Student: The target is a dinitrogenase iron-molybdenum cofactor biosynthesis protein from Thermoprotei: MIIALPVEEDKGLDSHIYEHFGRAPIYVLVHVKDNEIVKVESIENPYIYEHPRGIIPKLLADRKVDVVICRGIGFRARDVLSEYGIKVVTGAEGRVGDLVKAYINGSLKSVDYTPSERWRR

The starting nanobody is: QVQLQESGGGLVQAGGSLRLSCAASGRSVSTYNMGWFRQAPGKEREFVAAISWKSGVTYDADSVKGRFAISRDNAKNTVYLQMNSLKPEDTAVYYCAASRDDAVSFIAEEYDYWGQGTQVTVSS

Modelled complex:
Amino acid sequence: MIIALPVEEDKGLDSHIYEHFGRAPIYVLVHVKDNEIVKVESIENPYIYEHPRGIIPKLLADRKVDVVICRGIGFRARDVLSEYGIKVVTGAEGRVGDLVKAYINGSLKSVDYTPSERWRR
Amino acid sequence: QVQLQESGGGLVQAGGSLRLSCAASGRSVSTYNMGWFRQAPGKEREFVAAISWKSGVTYDADSVKGRFAISRDNAKNTVYLQMNSLKPEDTAVYYCAASRDDAVSFIAEEYDYWGQGTQVTVSS
């Protein structure tokens, strides 16, 4: 199983999840086998500022990603991920390593992400 | 092809410290993910620590987290394993390994190049 998480800075499992799935500069891909983390890699987002619709979901699908754990994600990106059979967990915050372990243990729940108060002003 | 040579093993008392070195020749360590593995008698080779060639990010096995640290010195073409607060259960042959993959693996069979190993023995 391969889990992808958007991050701003690559610190491996110590990375902190970034707030926007599609605008993240880096995606950490965590490989899990028999409920153990067995491999970690990162890929740069070449489309951080401008991208064709669906290109980021396709990039992850080509890497055989099974699950995306993110904080916020656009409706269209979520739909395209689902079309690839990629499960999406939203509203996540914290360290990549902690989130992956929580997902493996079944304790990580998907919740809707609400824009910050700054966006309303 | 890269050649790897470990050194710095030996006998140390529990609670002590030891630093292992892995000298590389033939190719630069900066082009490989580098890992340390260990094997106690009758056990499978187990992951200890690794460092990413691309980012320099380090990873540690839970059993050694907070006690062991991998580092590298590209100028000396050498990778280190600093081992602190040593315990008798750390007794093993320690191996340095290198992989050309972009992903950092915790799985021994995904490493292409290996040193001969150096014995670490921790006495109580």

Tutor: Every structure and effect on binding here is a prediction, with nothing measured in an experiment.

Student: Numbering each chain sequentially, the first variant has R100T and I107L in the binder's CDR3 loop. Arg100 has no lasting target contact, while Ile107 rests against target Val38. Would you expect these edits to destabilise the complex?

Tutor: No, the complex is likely stabilised, and this becomes the baseline. Thr100 makes no lasting contact either, and Leu107 still meets target Val38. Leucine may fit that hydrophobic side chain better, but neither edit can be credited alone.

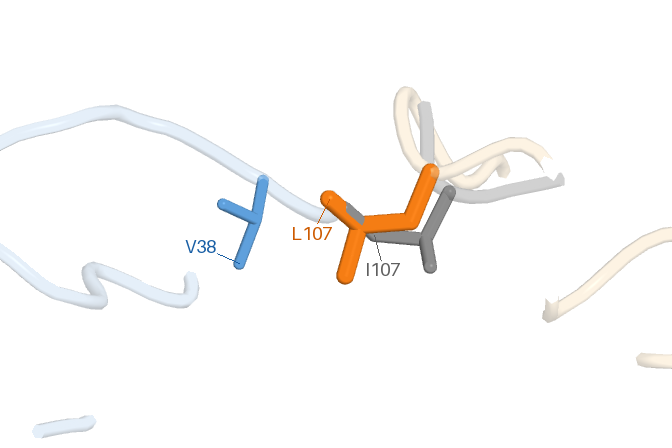
Binder edit I107L beside target Val38, with the old side chain gray, the new one orange and the target blue. The close-ups each come from a single predicted structure, whose polar contacts are dashed; some don't hold up in repeat predictions, and the text doesn't count them.

Student: Binder Val57, in CDR2, lies against target Asp10 and Lys11, while Thr100 has no regular partner. Is binding impaired by V57A with T100E?

Tutor: Yes, predicted binding is severely impaired, so the baseline stays. Ala57 keeps target Lys11 but loses Asp10, which binder Ser55 now touches. Glu100 finds no partner. Alanine may be too small to cover this target loop, though the added charge could also matter.

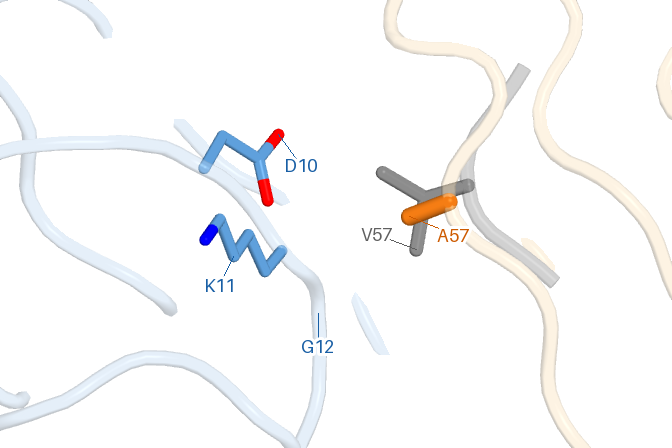
Binder edit V57A with target Asp10, Lys11 and Gly12.

Student: Neither Trp53 in the binder's CDR2 nor Tyr111 in its CDR3 consistently touches the target. Is binding better after W53K and Y111W, or not?

Tutor: Better, yes, in the prediction, and both edits join R100T and I107L in the baseline. Lys53 and Trp111 make no consistent target contact either, so the contacts don't explain the gain.

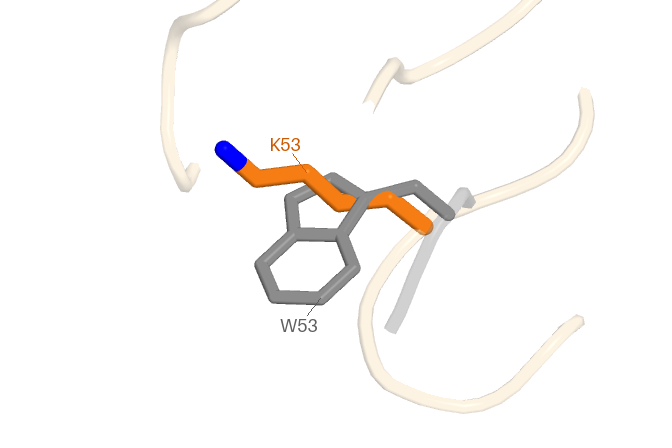
Binder edit W53K, with no target residue near enough to draw.

Student: Binder Phe106, in CDR3, nestles against target Leu13, Ile37 and Val38, and shares a backbone hydrogen bond with Val38. Binder Val57 touches target Asp10 and Lys11. Would you expect V57Y with F106V to destabilise the complex?

Tutor: Yes, it is likely destabilised a great deal, and neither edit is kept. The binder can't be placed reliably, so its new contacts are unknown. Valine may leave the hydrophobic patch underfilled, or tyrosine may crowd the target loop.

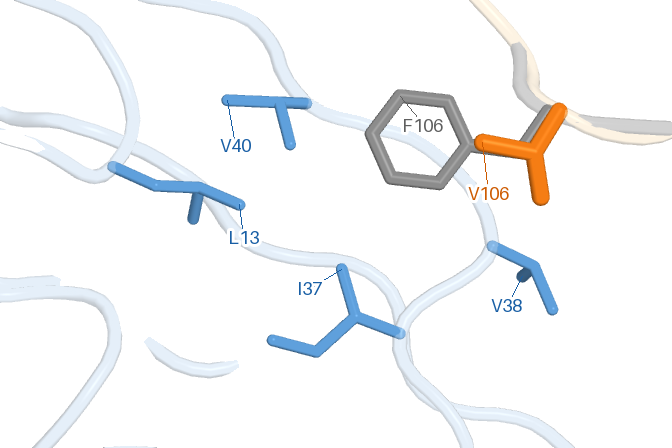
Binder edit F106V, overlaid on the baseline pose, with target Leu13, Ile37, Val38 and Val40.

Student: Binder Tyr59, in CDR2, sits against target Gly12, Leu13 and Val40. Ala103, in CDR3, meets target Lys39 and Glu41. Is binding impaired by Y59K with A103R?

Tutor: Yes, it is predicted to be badly impaired, and the baseline stands. No dependable arrangement emerges. Lysine probably replaces the ring's broad packing surface poorly, and arginine, though it could pair with target Glu41, would also bring positive charge near Lys39.

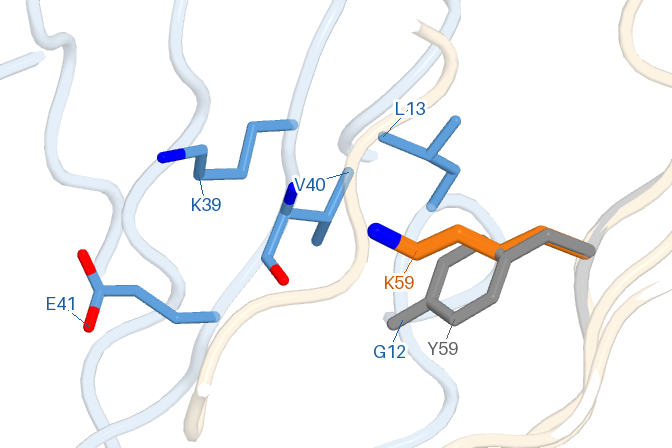
Binder edit Y59K, overlaid on the baseline pose, with target Gly12, Leu13, Lys39, Val40 and Glu41.

Student: In the binder's CDR3, Ser99 has no stable target contact and Ser105 touches target Lys39. Is binding better after S99G and S105L, or not?

Tutor: Not better. It's computed to be far worse, with no clear binding position, so both serines stay. Glycine might loosen the loop, or leucine might be too bulky beside target Lys39.

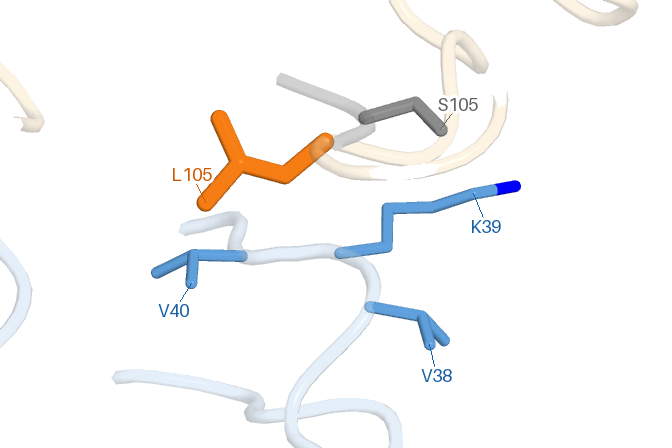
Binder edit S105L, overlaid on the baseline pose, with target Val38, Lys39 and Val40.

Student: Binder Tyr59 covers target Gly12, Leu13 and Val40, and binder Phe106 covers target Leu13, Ile37 and Val38. Would you expect Y59R with F106N to destabilise the complex?

Tutor: Yes, it is likely much less stable, and the baseline holds. The binder docks differently. Arg59 forms a salt bridge with target Asp10 and a hydrogen bond to the backbone of Val40. Asn106 touches and hydrogen-bonds to target Val40, and the backbone bond to Val38 is gone. These polar contacts apparently can't make up for two aromatic rings covering hydrophobic surface.

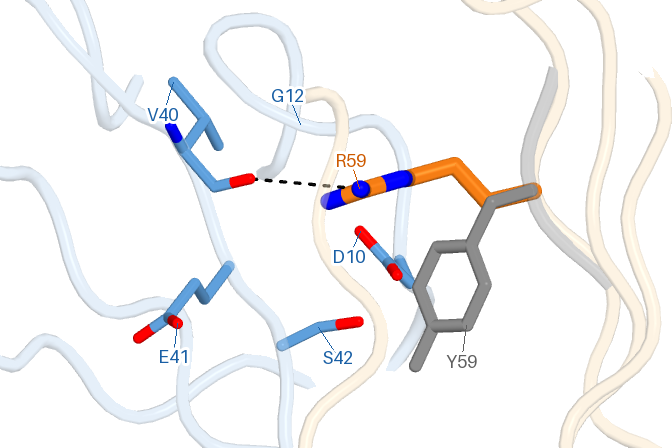
Binder edit Y59R, with the baseline laid onto the variant's pose, beside target Asp10, Gly12, Val40, Glu41 and Ser42.

Student: Binder Gly56, in CDR2, has no regular target partner, while Ala103 touches target Lys39 and Glu41. Is binding impaired by G56D with A103P?

Tutor: Yes, modelled binding is greatly impaired, so both edits are dropped. Asp56 gains no partner, while Pro103 touches target His31, Lys39, Val40 and Glu41. Touching more residues needn't mean fitting better. Proline may strain the backbone where binder Val104 hydrogen-bonds to target Val40, or CDR2 may need glycine's flexibility.

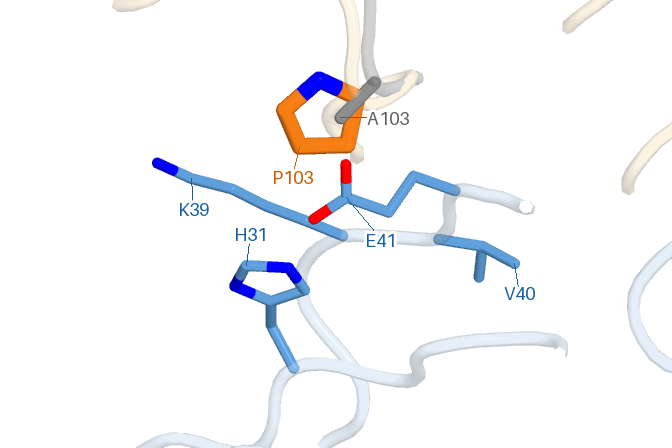
Binder edit A103P with target His31, Lys39, Val40 and Glu41.

Student: Binder Tyr59 contacts target Gly12, Leu13 and Val40, and binder Leu107 contacts target Val38. Is binding better after Y59L and L107F, or not?

Tutor: No, it's predicted to be far worse, leaving the baseline unchanged. Leu59 keeps target Leu13 and Val40 but loses Gly12, and Phe107 still meets target Val38. Binder Lys65 gains a salt bridge to target Asp14. Hydrophobic character alone seems insufficient, with shape probably mattering at one or both positions.

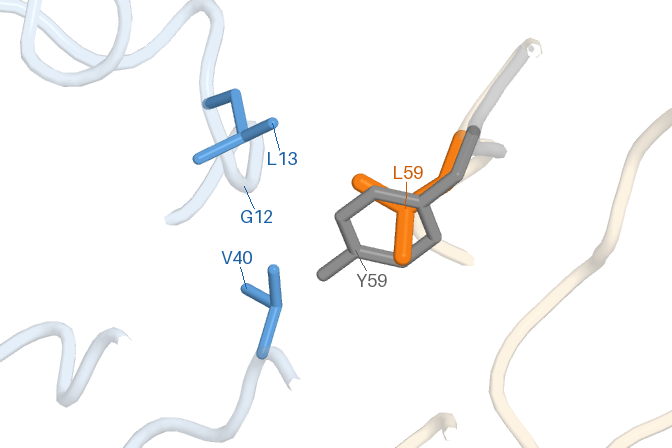
Binder edit Y59L with target Gly12, Leu13 and Val40.

Student: Take binder Tyr59 again, on target Gly12, Leu13 and Val40, together with Ala103, on target Lys39 and Glu41. Would you expect Y59F with A103I to destabilise the complex?

Tutor: Yes, it is likely destabilised severely, and neither is retained. The placement is too uncertain to give contacts. Phenylalanine removes only a hydroxyl, but that doesn't prove the hydroxyl essential, because branched isoleucine may simply not fit where alanine does.

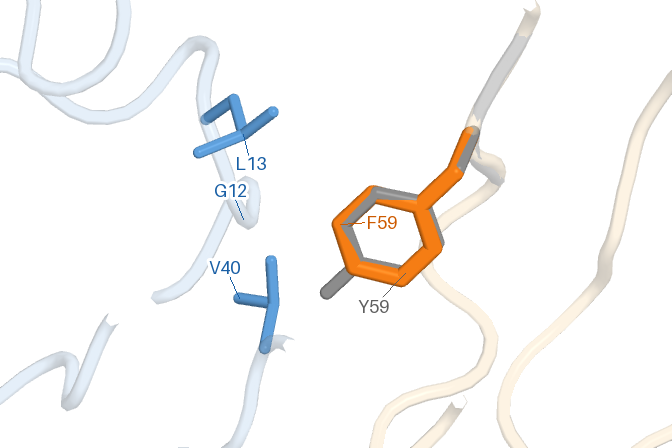
Binder edit Y59F, overlaid on the baseline pose, with target Gly12, Leu13 and Val40.

Student: Binder Val57 meets target Asp10 and Lys11, and binder Ala103 meets target Lys39 and Glu41. Is binding impaired by V57L with A103R?

Tutor: Yes, it is expected to be heavily impaired, with no trustworthy docking, so the baseline remains. Both side chains grow, which suggests crowding. Arginine at 103 has now appeared in two poor variants, though never alone.

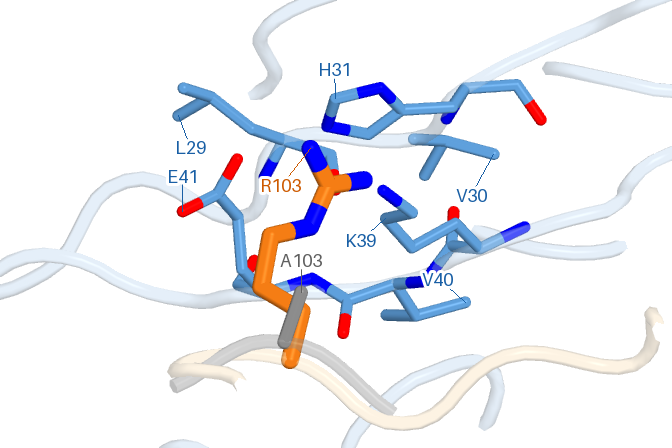
Binder edit A103R, overlaid on the baseline pose, with target Leu29, Val30, His31, Lys39, Val40 and Glu41.

Student: What about binder edits V57T, beside target Asp10 and Lys11, and S105I, where serine touches target Lys39? Is binding better, or not?

Tutor: It's much worse in the prediction, and neither edit carries forward. No reliable contacts can be read. Threonine is about valine's size, so its polarity could be the difficulty, as could isoleucine's bulk at 105.

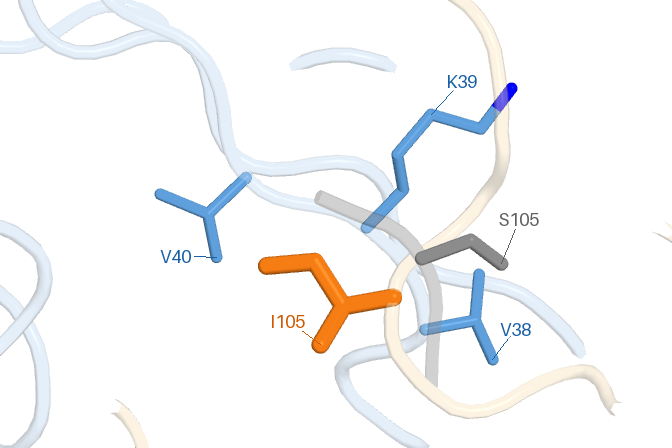
Binder edit S105I, overlaid on the baseline pose, with target Val38, Lys39 and Val40.

Student: Binder Asn33, in CDR1, has no persistent target contact, and Ser105 lies against target Lys39. Would you expect N33D with S105D to destabilise the complex?

Tutor: Yes, it is likely strongly destabilised, so the baseline stays. Aspartate near lysine looks attractive, but there is no settled pose to support a salt bridge. Target Lys39 already pairs with binder Glu110 in the baseline, so another acid may be unwelcome. Asp33 could also disturb the binder's loops.

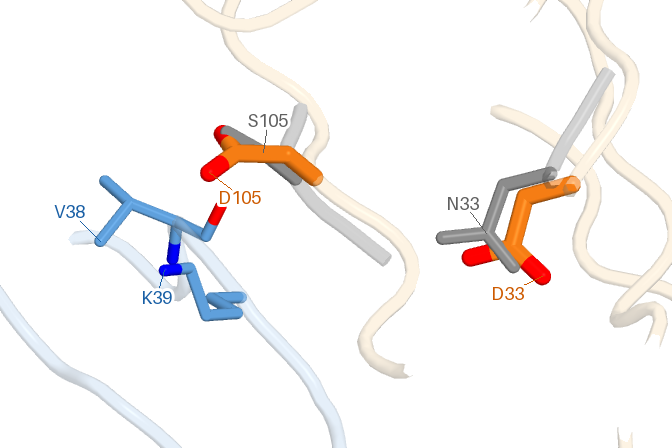
Binder edits S105D and N33D, with target Val38 and Lys39.

Student: Binder Ser55, in CDR2, just grazes target Asp10, and Ala103 rests on target Lys39 and Glu41. Is binding impaired by S55Y with A103F?

Tutor: Yes, computed binding is sharply impaired, and the variant is set aside. Tyr55 hydrogen-bonds to target Glu44 and Phe103 keeps alanine's partners, but binder Ser105 loses its contact with target Lys39. The ring at 103 may push CDR3 out of position.

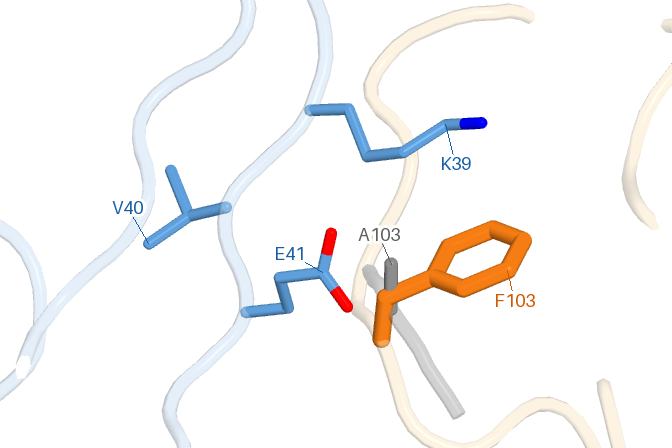
Binder edit A103F with target Lys39, Val40 and Glu41.

Student: With binder Ser55 brushing target Asp10 and binder Ser105 touching target Lys39, is binding better after S55F and S105N, or not?

Tutor: Not better. It's predicted to be far worse, so the baseline holds. Phe55 only skims target Asp10 and Glu44. Asn105 still touches target Lys39, but that lysine's salt bridge with binder Glu110 disappears, which may account for part of the loss.

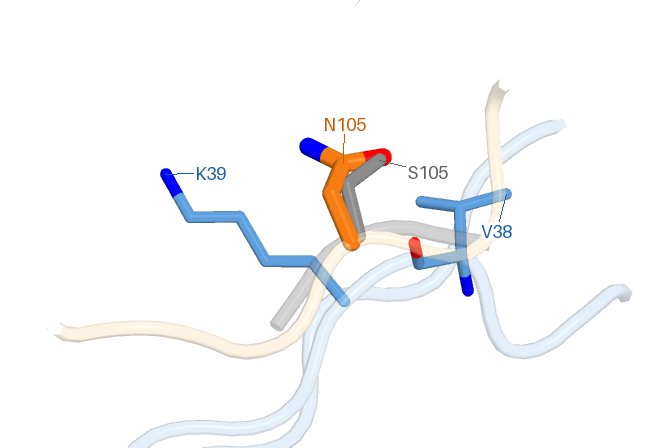
Binder edit S105N with target Val38 and Lys39.

Student: Binder Val104, in CDR3, shares a backbone hydrogen bond with target Val40, and Tyr59 lies on target Gly12, Leu13 and Val40. Would you expect Y59K with V104I to destabilise the complex?

Tutor: Yes, it is likely far less stable, with no well-defined placement, and neither edit is kept. Isoleucine can in principle make the same backbone bond, so losing the tyrosine ring is the likelier cause, although the extra bulk at 104 may contribute.

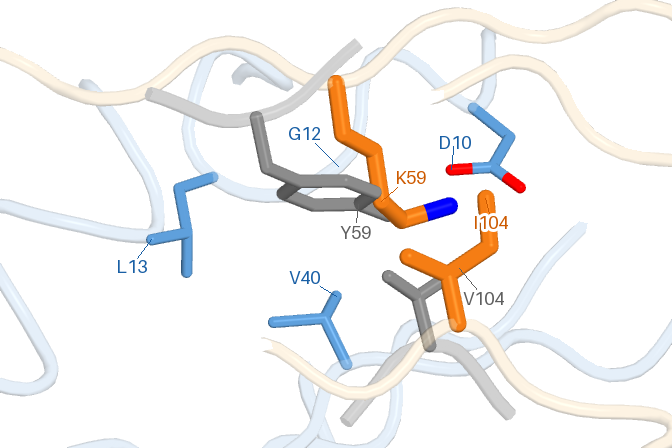
Binder edits Y59K and V104I with target Asp10, Gly12, Leu13 and Val40.

Student: Which design comes out best overall?

Tutor: The baseline carrying W53K, R100T, I107L and Y111W, which is predicted to bind far better than the start: QVQLQESGGGLVQAGGSLRLSCAASGRSVSTYNMGWFRQAPGKEREFVAAISKKSGVTYDADSVKGRFAISRDNAKNTVYLQMNSLKPEDTAVYYCAASTDDAVSFLAEEWDYWGQGTQVTVSS

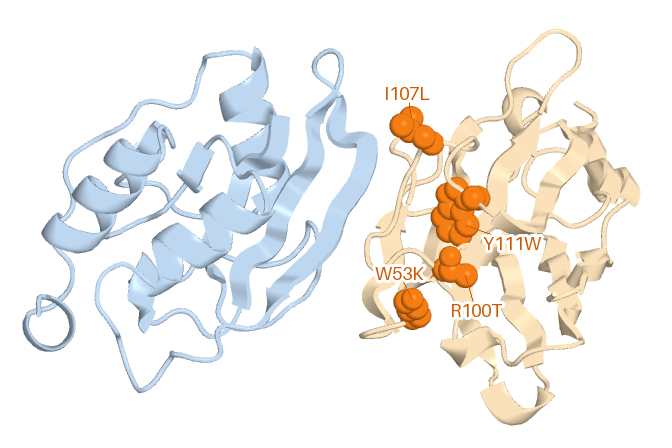
The whole final complex, with the target pale blue, the binder pale orange and side chains that differ from the start as orange spheres.

Student: What does this target want from a binder?

Tutor: The predictions favor a CDR3 lying along a target strand, with backbone hydrogen bonds from binder Val104 to target Val40 and from binder Phe106 to target Val38. They favor aromatic rings at binder positions 59 and 106, covering the hydrophobic surface around target Leu13, with Leu107 on target Val38 and a compact Val57 against target Asp10 and Lys11.

Small side chains seem to suit binder positions 103 and 105, beside target Lys39 and its salt bridge to binder Glu110. Binder Lys54 also hydrogen-bonds to the backbone of target Ser42, and framework Asp62 pairs with target Lys101, although binder Lys65 sits near the like charge of target Arg95.

Since the edits all come in pairs, lessons about single positions are inferences. Still, the predictions argue against replacing the binder's Tyr59, Phe106 or Val57, enlarging its Ala103 or Ser105, or trading aromatic packing for polar contacts. Their gains come with that core intact, through a conservative edit at 107 and changes outside the direct contacts.